The target is a DUF4440 domain-containing protein from the Parcubacteria group, possibly just one domain of the full protein. The site in question spans parts of its helices, strands and loops.

Target sequence: MRDYKELIFELENKLQHPEVRKSVQELDGLISNDLIEFGSSGQVYTKKDVLVNLPSSTEIKFNMTDFDVIALGPDIVQSRFKTEKTNLQTGEITRSQRSSLWRNENGKWKMIFHQGTPTK

The starting design, a 91-residue minibinder: GLANLKAIAKRNRAQIAEKDALLEKYKDDKEERLKVYREAKNLIERLARNARKELAASPGDPELRKALKAHIKELQRASKELIEKWGGPMQ

Structure prediction before any mutation:
């Protein structure tokens, strides 16, 4: 069983970089056409929603802790982690617990599911 | 001064309330709701930036500084509530 912890950690971190979030090409390489997200507000989002809405992202300071990866099969893994995000314009800090499913699609790992739950 | 900040804070709250009303109006229209969400987020960020500039410009006025800090925290709370209730993808 392969250990994907470092690979998936880098992909999750990459999705939080402002330069990646502003790049449709970078996002297309990381997000599966099958993406479903259960958003923190109770809304359901797709790849199209991500591509349209992430490029306008605010600069943030992002920290990911308690990161773990569970292999569910040779081409599918689940990440689990906590986040702390500081909005650099307002100083606001938000925290969440998150999980994603990543699938290897023709040699590229792409996110097929994401869920974030706000925490204190 | 302080009277001016009270007027600015009242105007800021009204602008935020207007965005909240639009979000409720469009709650079942994902495309329009997300457009209003982005506008509301950008608005709150701009208002917080403006308040921080005023704070930096008032080193000798402790009552004004106290009121500005309180308003900045109010804007931070509004931002958190916006994200929790209406947040877009990967927020």
């Amino acid at each position: 069983m392969r250990d994907y912890k470092e690979l998936i950690f880098e992909l999750e971190n990459k999705l939080q970089h402002p330069e990646v979030r502003k790049s449709v090409q970078e996002l297309d390489g990381l997000i599966s056409n099958d993406l479903i997200e259960f958003g923190s507000s109770g809304q359901v989002y797709t790849k199209k929603d991500v591509l349209v809405n992430l490029p306008s992202s605010t600069e943030i300071k992002f920290n990911m802790t308690d990161f773990d990866v569970i292999a569910l099969g040779p081409d599918i893994v689940q990440s689990r982690f906590k986040t702390e995000k500081t909005n650099l314009q307002t100083g606001e800090i938000t925290r969440s617990q998150r999980s994603s499913l990543w699938r290897n699609e023709n040699g590229k790992w792409k996110m097929i599911f994401h869920q974030g739950t706000p925490t204190k | 001064g302080l009277a001016n900040l009270k007027a600015i804070a009242k105007r800021n709250r009204a602008q935020i309330a207007e965005k909240d009303a639009l979000l409720e109006k469009y709650k079942d229209d994902k495309e329009e709701r997300l457009k209003v969400y982005r506008e509301a987020k950008n608005l709150i960020e701009r208002l917080a930036r403006n308040a921080r500039k005023e704070l930096a410009a008032s080193p000798g006025d402790p009552e004004l500084r106290k009121a500005l800090k309180a308003h900045i925290k109010e804007l931070q709370r509004a931002s958190k509530e916006l994200i929790e209730k209406w947040g877009g993808p990967m927020q």

The binder meets the site with its second helix, its third helix and a loop at its tail. All structures and binding outcomes here come from computation, with no experimental measurement behind them. Each variant is made from the best design so far and compared with it, and every change is to a binder residue.

What does Ser79→His do in the third helix, where the serine hydrogen-bonds to target Glu92?

Result: The ranking hardly moves, and the starting design stays. Histidine keeps the hydrogen bond and also rests against target Thr90, a contact that seems to add little by itself.

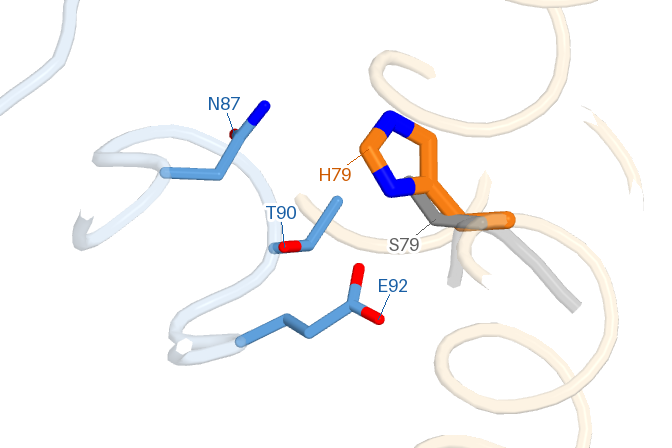
Ser79→His near target Asn87, Thr90 and Glu92, with the old side chain gray, the new one orange and target residues blue. The close-ups each come from a single predicted structure, whose polar contacts are dashed; some don't hold up in repeat predictions, and the text doesn't count them.

How does Arg52→Leu fare together with Pro89→Ile? The arginine, in the second helix, hydrogen-bonds to the backbone of target Gln89. The proline, in the tail, nestles against target Tyr45, Asp49, Val50, Asn53 and Leu54.

Result: The pair is expected to reduce affinity. Leucine cannot make the hydrogen bond and only grazes Gln89, while isoleucine picks up target Glu37 but leaves Asn53 and Leu54. Either loss could be responsible.

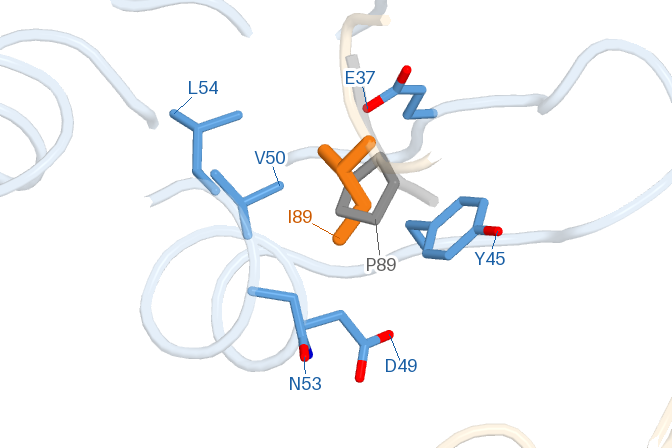
Pro89→Ile among target Glu37, Tyr45, Val50, Asn53 and Leu54.

What if Pro89→Lys is combined with Glu45→His? The proline sits against target Tyr45, Val50 and Leu54, and the second-helix glutamate hydrogen-bonds to target Thr58 and Asn87.

Result: This variant ranks far lower, and no reliable bound arrangement is predicted. A charge on a largely nonpolar patch could be costly, as could disturbing the glutamate's hydrogen bonds.

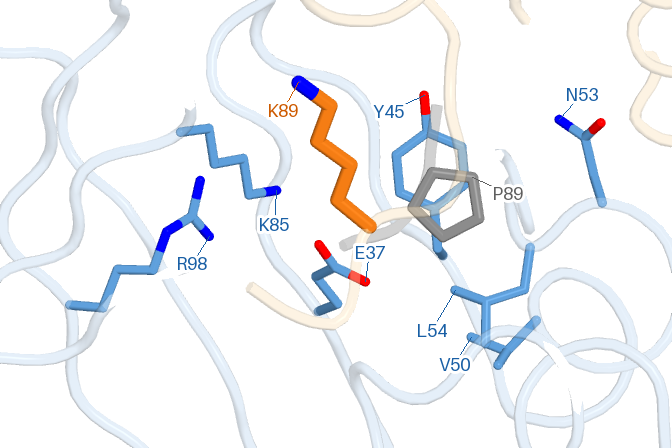
Pro89→Lys with target Tyr45, Val50, Leu54, Lys85 and Arg98.

What follows from Leu34→Lys with Pro89→Ala? The leucine, in the second helix, shares target Tyr45 and Asn53 with the proline.

Result: Affinity is expected to fall sharply, and the binder's placement becomes uncertain. Both changes remove hydrophobic cover from around Tyr45, a plausible cause, though their effects cannot be separated.

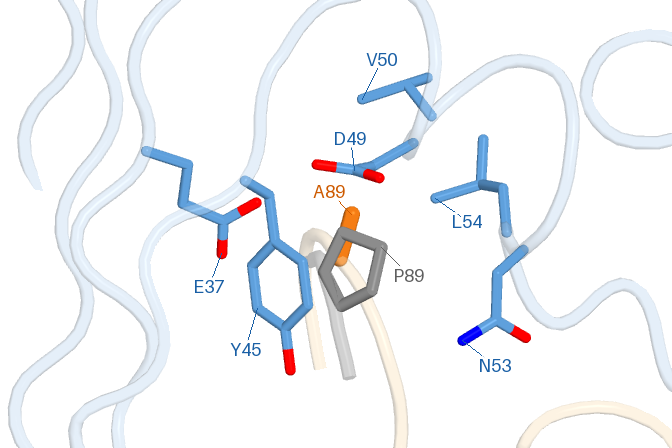
Pro89→Ala beside target Tyr45, Val50, Asn53 and Leu54.

In the tail, the backbone of Gly87 hydrogen-bonds to target Ser41 and Tyr45. What does Gly87→Arg bring?

Result: It ranks lower. The backbone now bonds to target Gln43 and Tyr45, and the side chain to Ser40, but the new positive charge lies near target Arg98. Repulsion, or the loss of glycine's backbone freedom, may outweigh the added bonding.

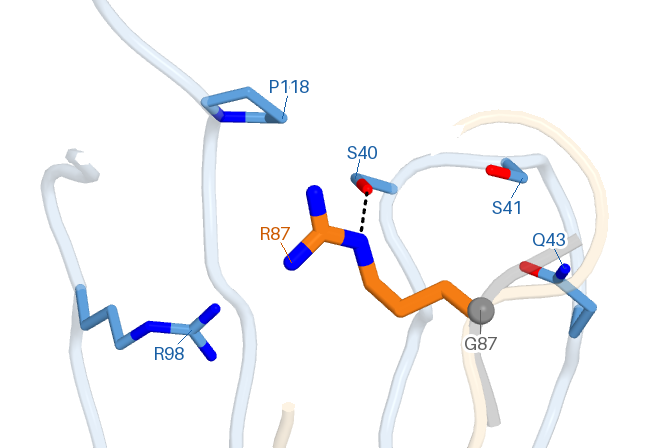
Gly87→Arg near target Ser40, Ser41, Gln43 and Arg98.

How does Ser79→His do alongside Gln91→Glu? The serine bonds to target Glu92, and the glutamine, which ends the chain, bonds through its backbone to target Arg98.

Result: The pair is expected to enhance affinity and becomes the best design so far. His79 keeps its bond and touches target Asn87 and Thr90. Glu91 holds on to Arg98, adds a backbone bond to target Ser40 and lies against Pro55. Since histidine alone made little difference, the gain probably comes from the glutamate or the combination. A negative charge should suit the neighborhood of target Arg21, Lys85 and Arg98.

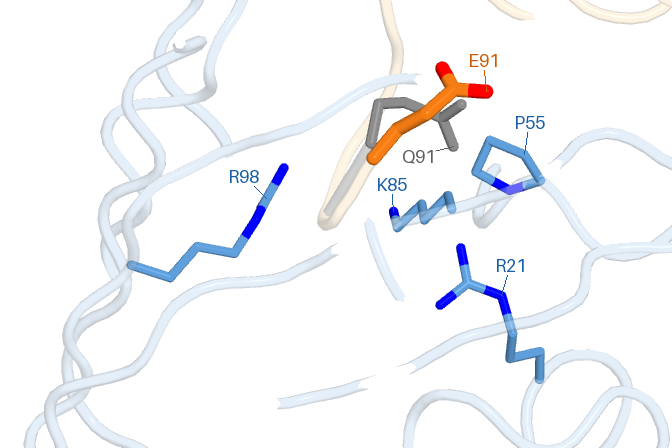
Gln91→Glu with target Arg21, Pro55, Lys85 and Arg98.

What happens with Lys80→Glu and Met90→Glu? The third-helix lysine only brushes target Glu92. The tail methionine contacts target Ile31, Val50, Leu54 and Met111, while its backbone bonds to Arg21 and Glu37.

Result: The variant ranks much lower and yields no dependable model of the complex. Putting a carboxylate among hydrophobic side chains is a likely penalty, and Glu80 may also repel target Glu92.

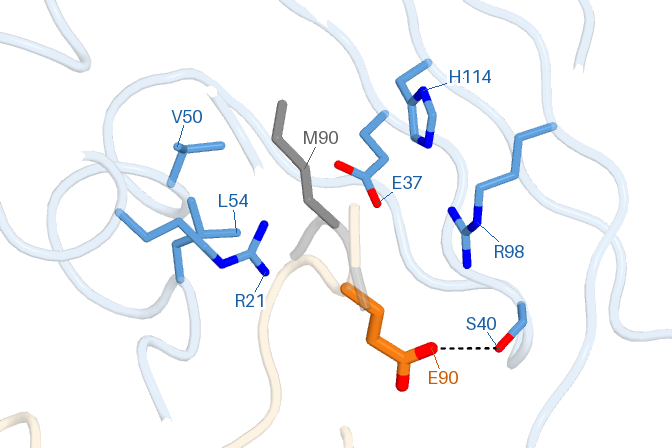
Met90→Glu amid target Arg21, Glu37, Val50, Leu54 and Arg98.

Glu91 touches target Pro55 and makes backbone bonds to Ser40 and Arg98. What is the effect of Glu91→Trp?

Result: The change is expected to reduce affinity. Tryptophan loses those interactions and only skims target Glu37, Lys85 and Arg98. A bulky, uncharged ring appears poorly matched to this charged corner.

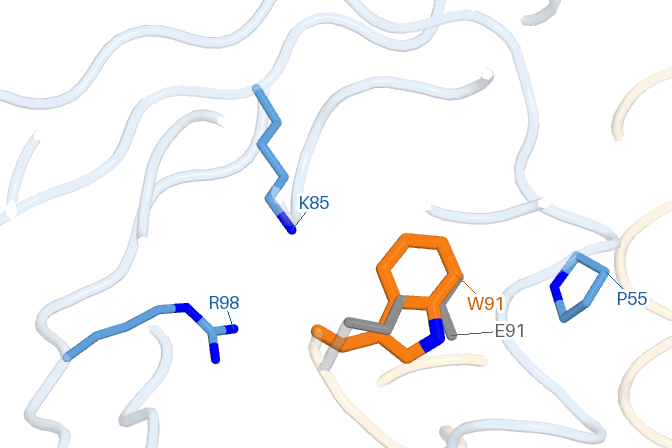
Glu91→Trp near target Pro55, Lys85 and Arg98.

How does the binder respond to Arg33→Pro with Glu84→Gln? The second-helix arginine hydrogen-bonds to target Gln43, and the third-helix glutamate makes slight contact with target Ser41.

Result: It ranks about level, so neither change is kept. Proline has no lasting target contact, glutamine stays at the margin, and binder Lys30 loses its bond to the backbone of target Val44. The contacts do not explain why these losses cost so little.

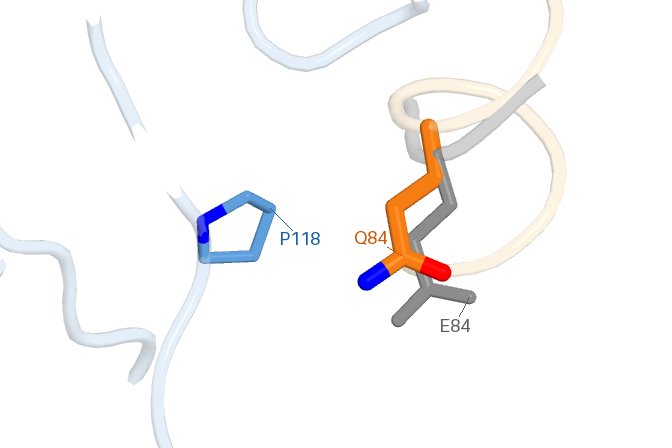
Glu84→Gln with target Pro118.

What about Glu31→Thr with Tyr37→Ile, at second-helix positions that have no persistent contact with the target?

Result: The ranking drops steeply. Neither new residue engages the target, yet binder Arg52 and Met90 lose bonds to target Leu88 and Arg21. Threonine and isoleucine branch close to the backbone, which tends to disfavor helices, so the cause may lie in the binder's own fold.

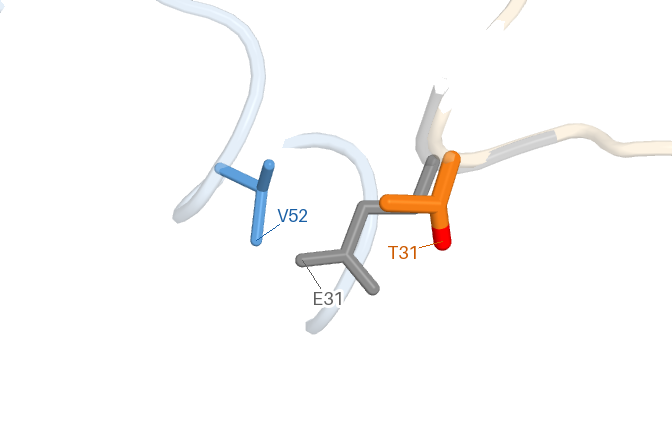
Glu31→Thr with target Val52.

Gln76, in the third helix, hydrogen-bonds to the backbone of target Thr90. Where does Gln76→Tyr lead?

Result: It is expected to reduce affinity. Tyrosine keeps the bond and leans on Thr90, but binder Glu45 loses close contact with target Asn87, Gln89 and Thr90. The ring may shift how this target loop sits against the helices.

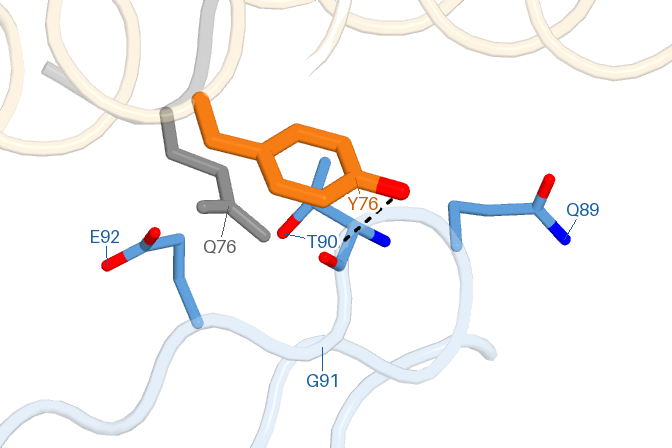
Gln76→Tyr beside target Gln89, Thr90, Gly91 and Glu92.

Arg49, in the second helix, hydrogen-bonds to target Gln89. What comes of Arg49→Lys?

Result: The variant ranks higher and is carried forward. Lysine forms a salt bridge with target Glu59 and lies along Gln89, with a hydrogen bond between the two backbones. The slimmer side chain may fit closer to the loop while still offering a positive charge.

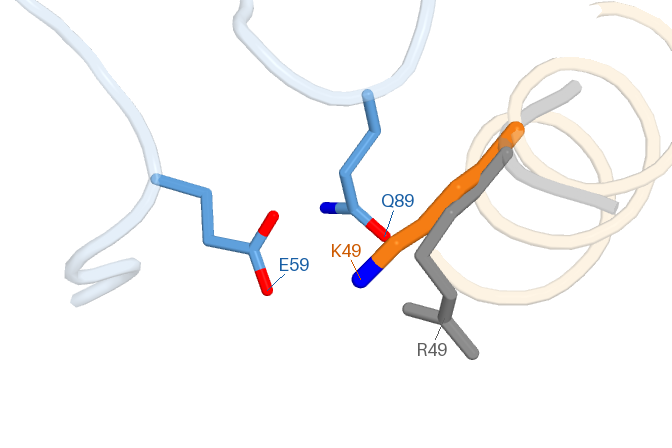
Arg49→Lys with target Glu59 and Gln89.

His79 now touches target Thr90 and Glu92 and hydrogen-bonds to the latter. How does His79→Leu compare?

Result: A large drop in affinity is expected. Leucine contacts target Asn87, Thr90 and Glu92 without the hydrogen bond, and binder Glu45 and Lys49 lose their bonds to target Gln89. Its branched shape may unsettle the fit against this loop.

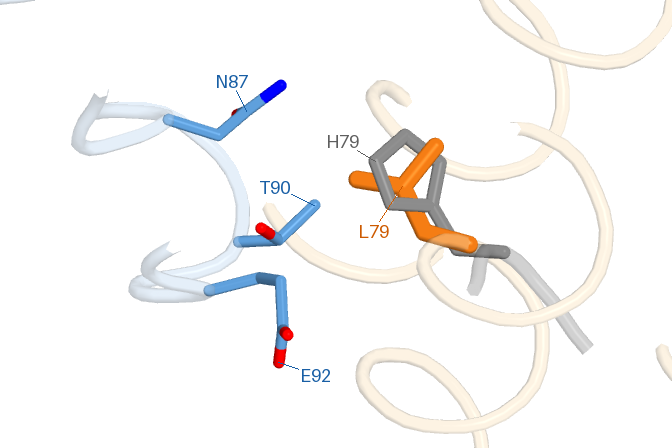
His79→Leu against target Asn87, Thr90 and Glu92.

What does Gly88→Val do in the tail, where the glycine scarcely reaches target Tyr45?

Result: It ranks lower. Valine does settle against Tyr45 and target Asn53, but binder Leu34 loses Asn53, and binder Arg33 switches its bond from target Gln43 to Tyr45. The added bulk probably displaces neighbors or restricts the tail's bend.

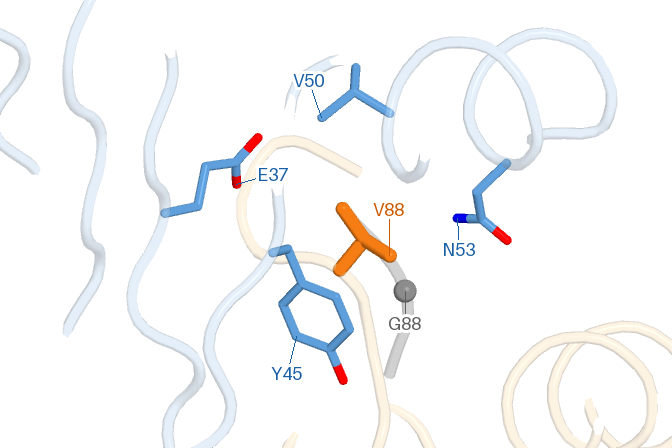
Gly88→Val among target Glu37, Tyr45, Val50 and Asn53.

With His79 still resting on target Thr90 and bonded to Glu92, what is the outcome of His79→Asn?

Result: This variant ranks far lower. Asparagine keeps the hydrogen bond and the Thr90 contact, so that bond is evidently not enough. It makes less contact with Glu92, and as with leucine, binder Glu45 and Lys49 lose their bonds to target Gln89.

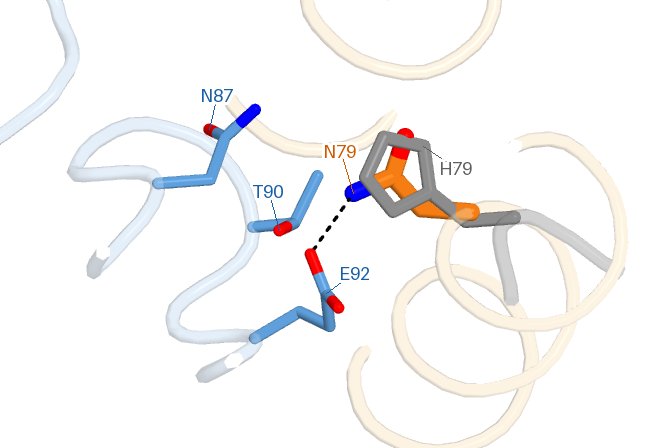
His79→Asn with target Asn87, Thr90 and Glu92.

What about Arg38→Lys together with His79→Met? The second-helix arginine is at the fringe of target Asn53, and the histidine has its contacts with target Thr90 and Glu92.

Result: The pair is expected to enhance affinity, and both changes are kept. Lys38 rests against target Asn53 and Pro55, Met79 spans Thr90 and Glu92 without a hydrogen bond, and binder Glu45 turns to target Ser57 and Glu59. The Gln89 bonds vanish here too, so their loss alone cannot explain the leucine and asparagine results. Flexible, unbranched methionine may fit better, but the gain could equally come from the lysine.

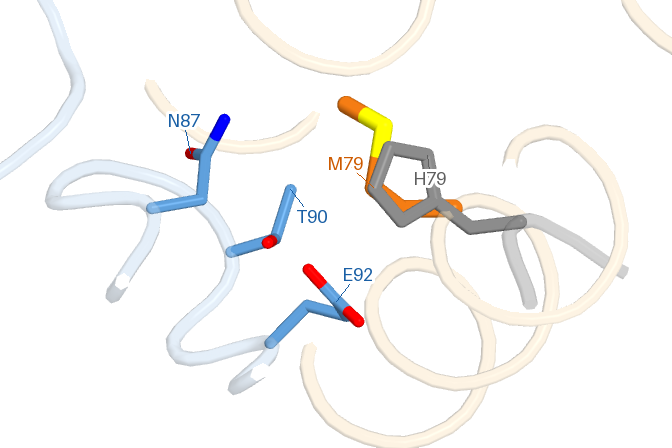
His79→Met against target Asn87, Thr90 and Glu92.

Arg33 still hydrogen-bonds to target Gln43. How does Arg33→Leu turn out?

Result: It is expected to reduce affinity greatly. Leucine hardly reaches Gln43, and binder Glu45 and Pro89 lose contact with target Glu59 and Leu54, respectively. The earlier proline variant gave up the same hydrogen bond with little effect, albeit in a different sequence, so that bond is not a full explanation.

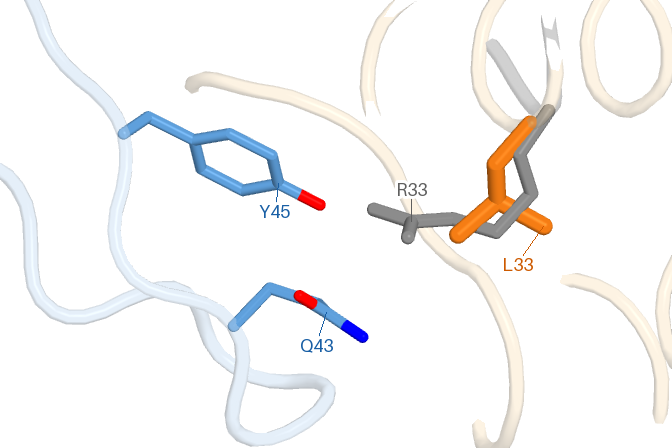
Arg33→Leu near target Gln43 and Tyr45.

And how does Arg33→Met fare with Gly88→Lys, given the arginine's bond to target Gln43 and the glycine's light touch on target Tyr45?

Result: The variant ranks much lower, with no trustworthy binding position. Each site has already fared poorly with a single change, so either or both could be the cause.

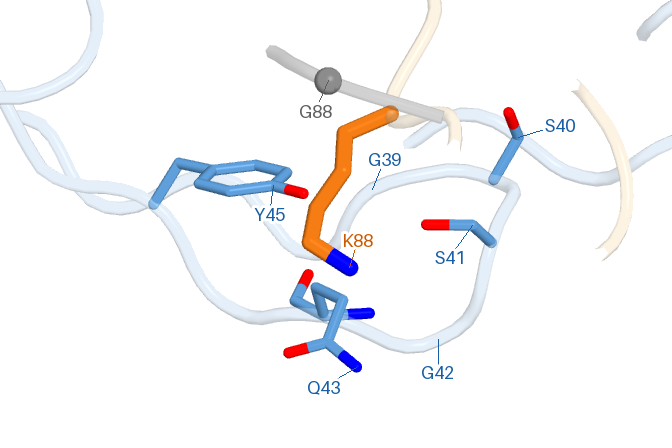
Gly88→Lys, laid onto the earlier design's pose, near target Ser40, Ser41, Gln43 and Tyr45.

The best design overall carries Arg38→Lys, Arg49→Lys, Ser79→Met (by way of histidine) and Gln91→Glu. It ranks far higher than the start, and its interface is predicted with confidence.

Final sequence: GLANLKAIAKRNRAQIAEKDALLEKYKDDKEERLKVYKEAKNLIERLAKNARKELAASPGDPELRKALKAHIKELQRAMKELIEKWGGPME

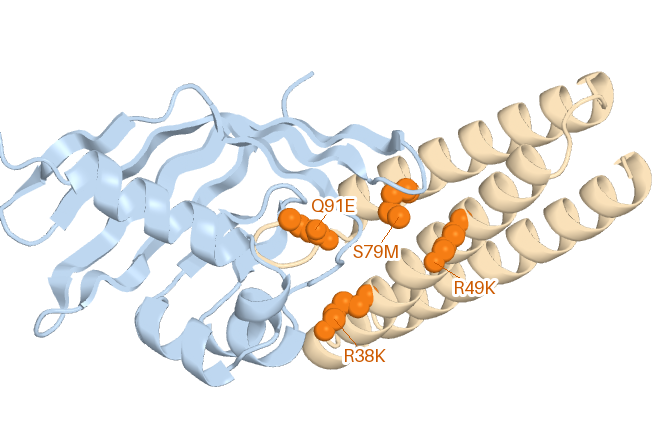
The whole final complex, with the target pale blue, the binder pale orange and side chains that differ from the start as orange spheres.

Against this target, the predictions favor a tail with glycines at 87 and 88, followed by Pro89 and Met90 covering the hydrophobic surface of target Tyr45, Val50, Leu54 and Met111. The tail's backbone supplies hydrogen bonds, and an acidic residue at 91 appears to suit the area around target Arg98.

On the second helix, they favor keeping Lys30 for its salt bridge with target Asp49, Arg33 by Gln43, Leu34 on Tyr45, and Glu45 bonded to Ser57 and Asn87. Lysine is preferred at 49, where it lies along target Gln89, although its Glu59 salt bridge does not persist in the final model. On the third helix, Gln76 and Met79 meet target Thr90 and Glu92, with the methionine supported only in combination with Lys38.

The predictions disfavor side chains at 87 or 88, aromatic bulk at 76 or 91, leucine at 33, and leucine or asparagine at 79. With less certainty, since these changes came in pairs, they also argue against replacing Pro89, putting charge at 34 or 90, and altering Glu31 and Tyr37, which may support the helix without holding the target themselves.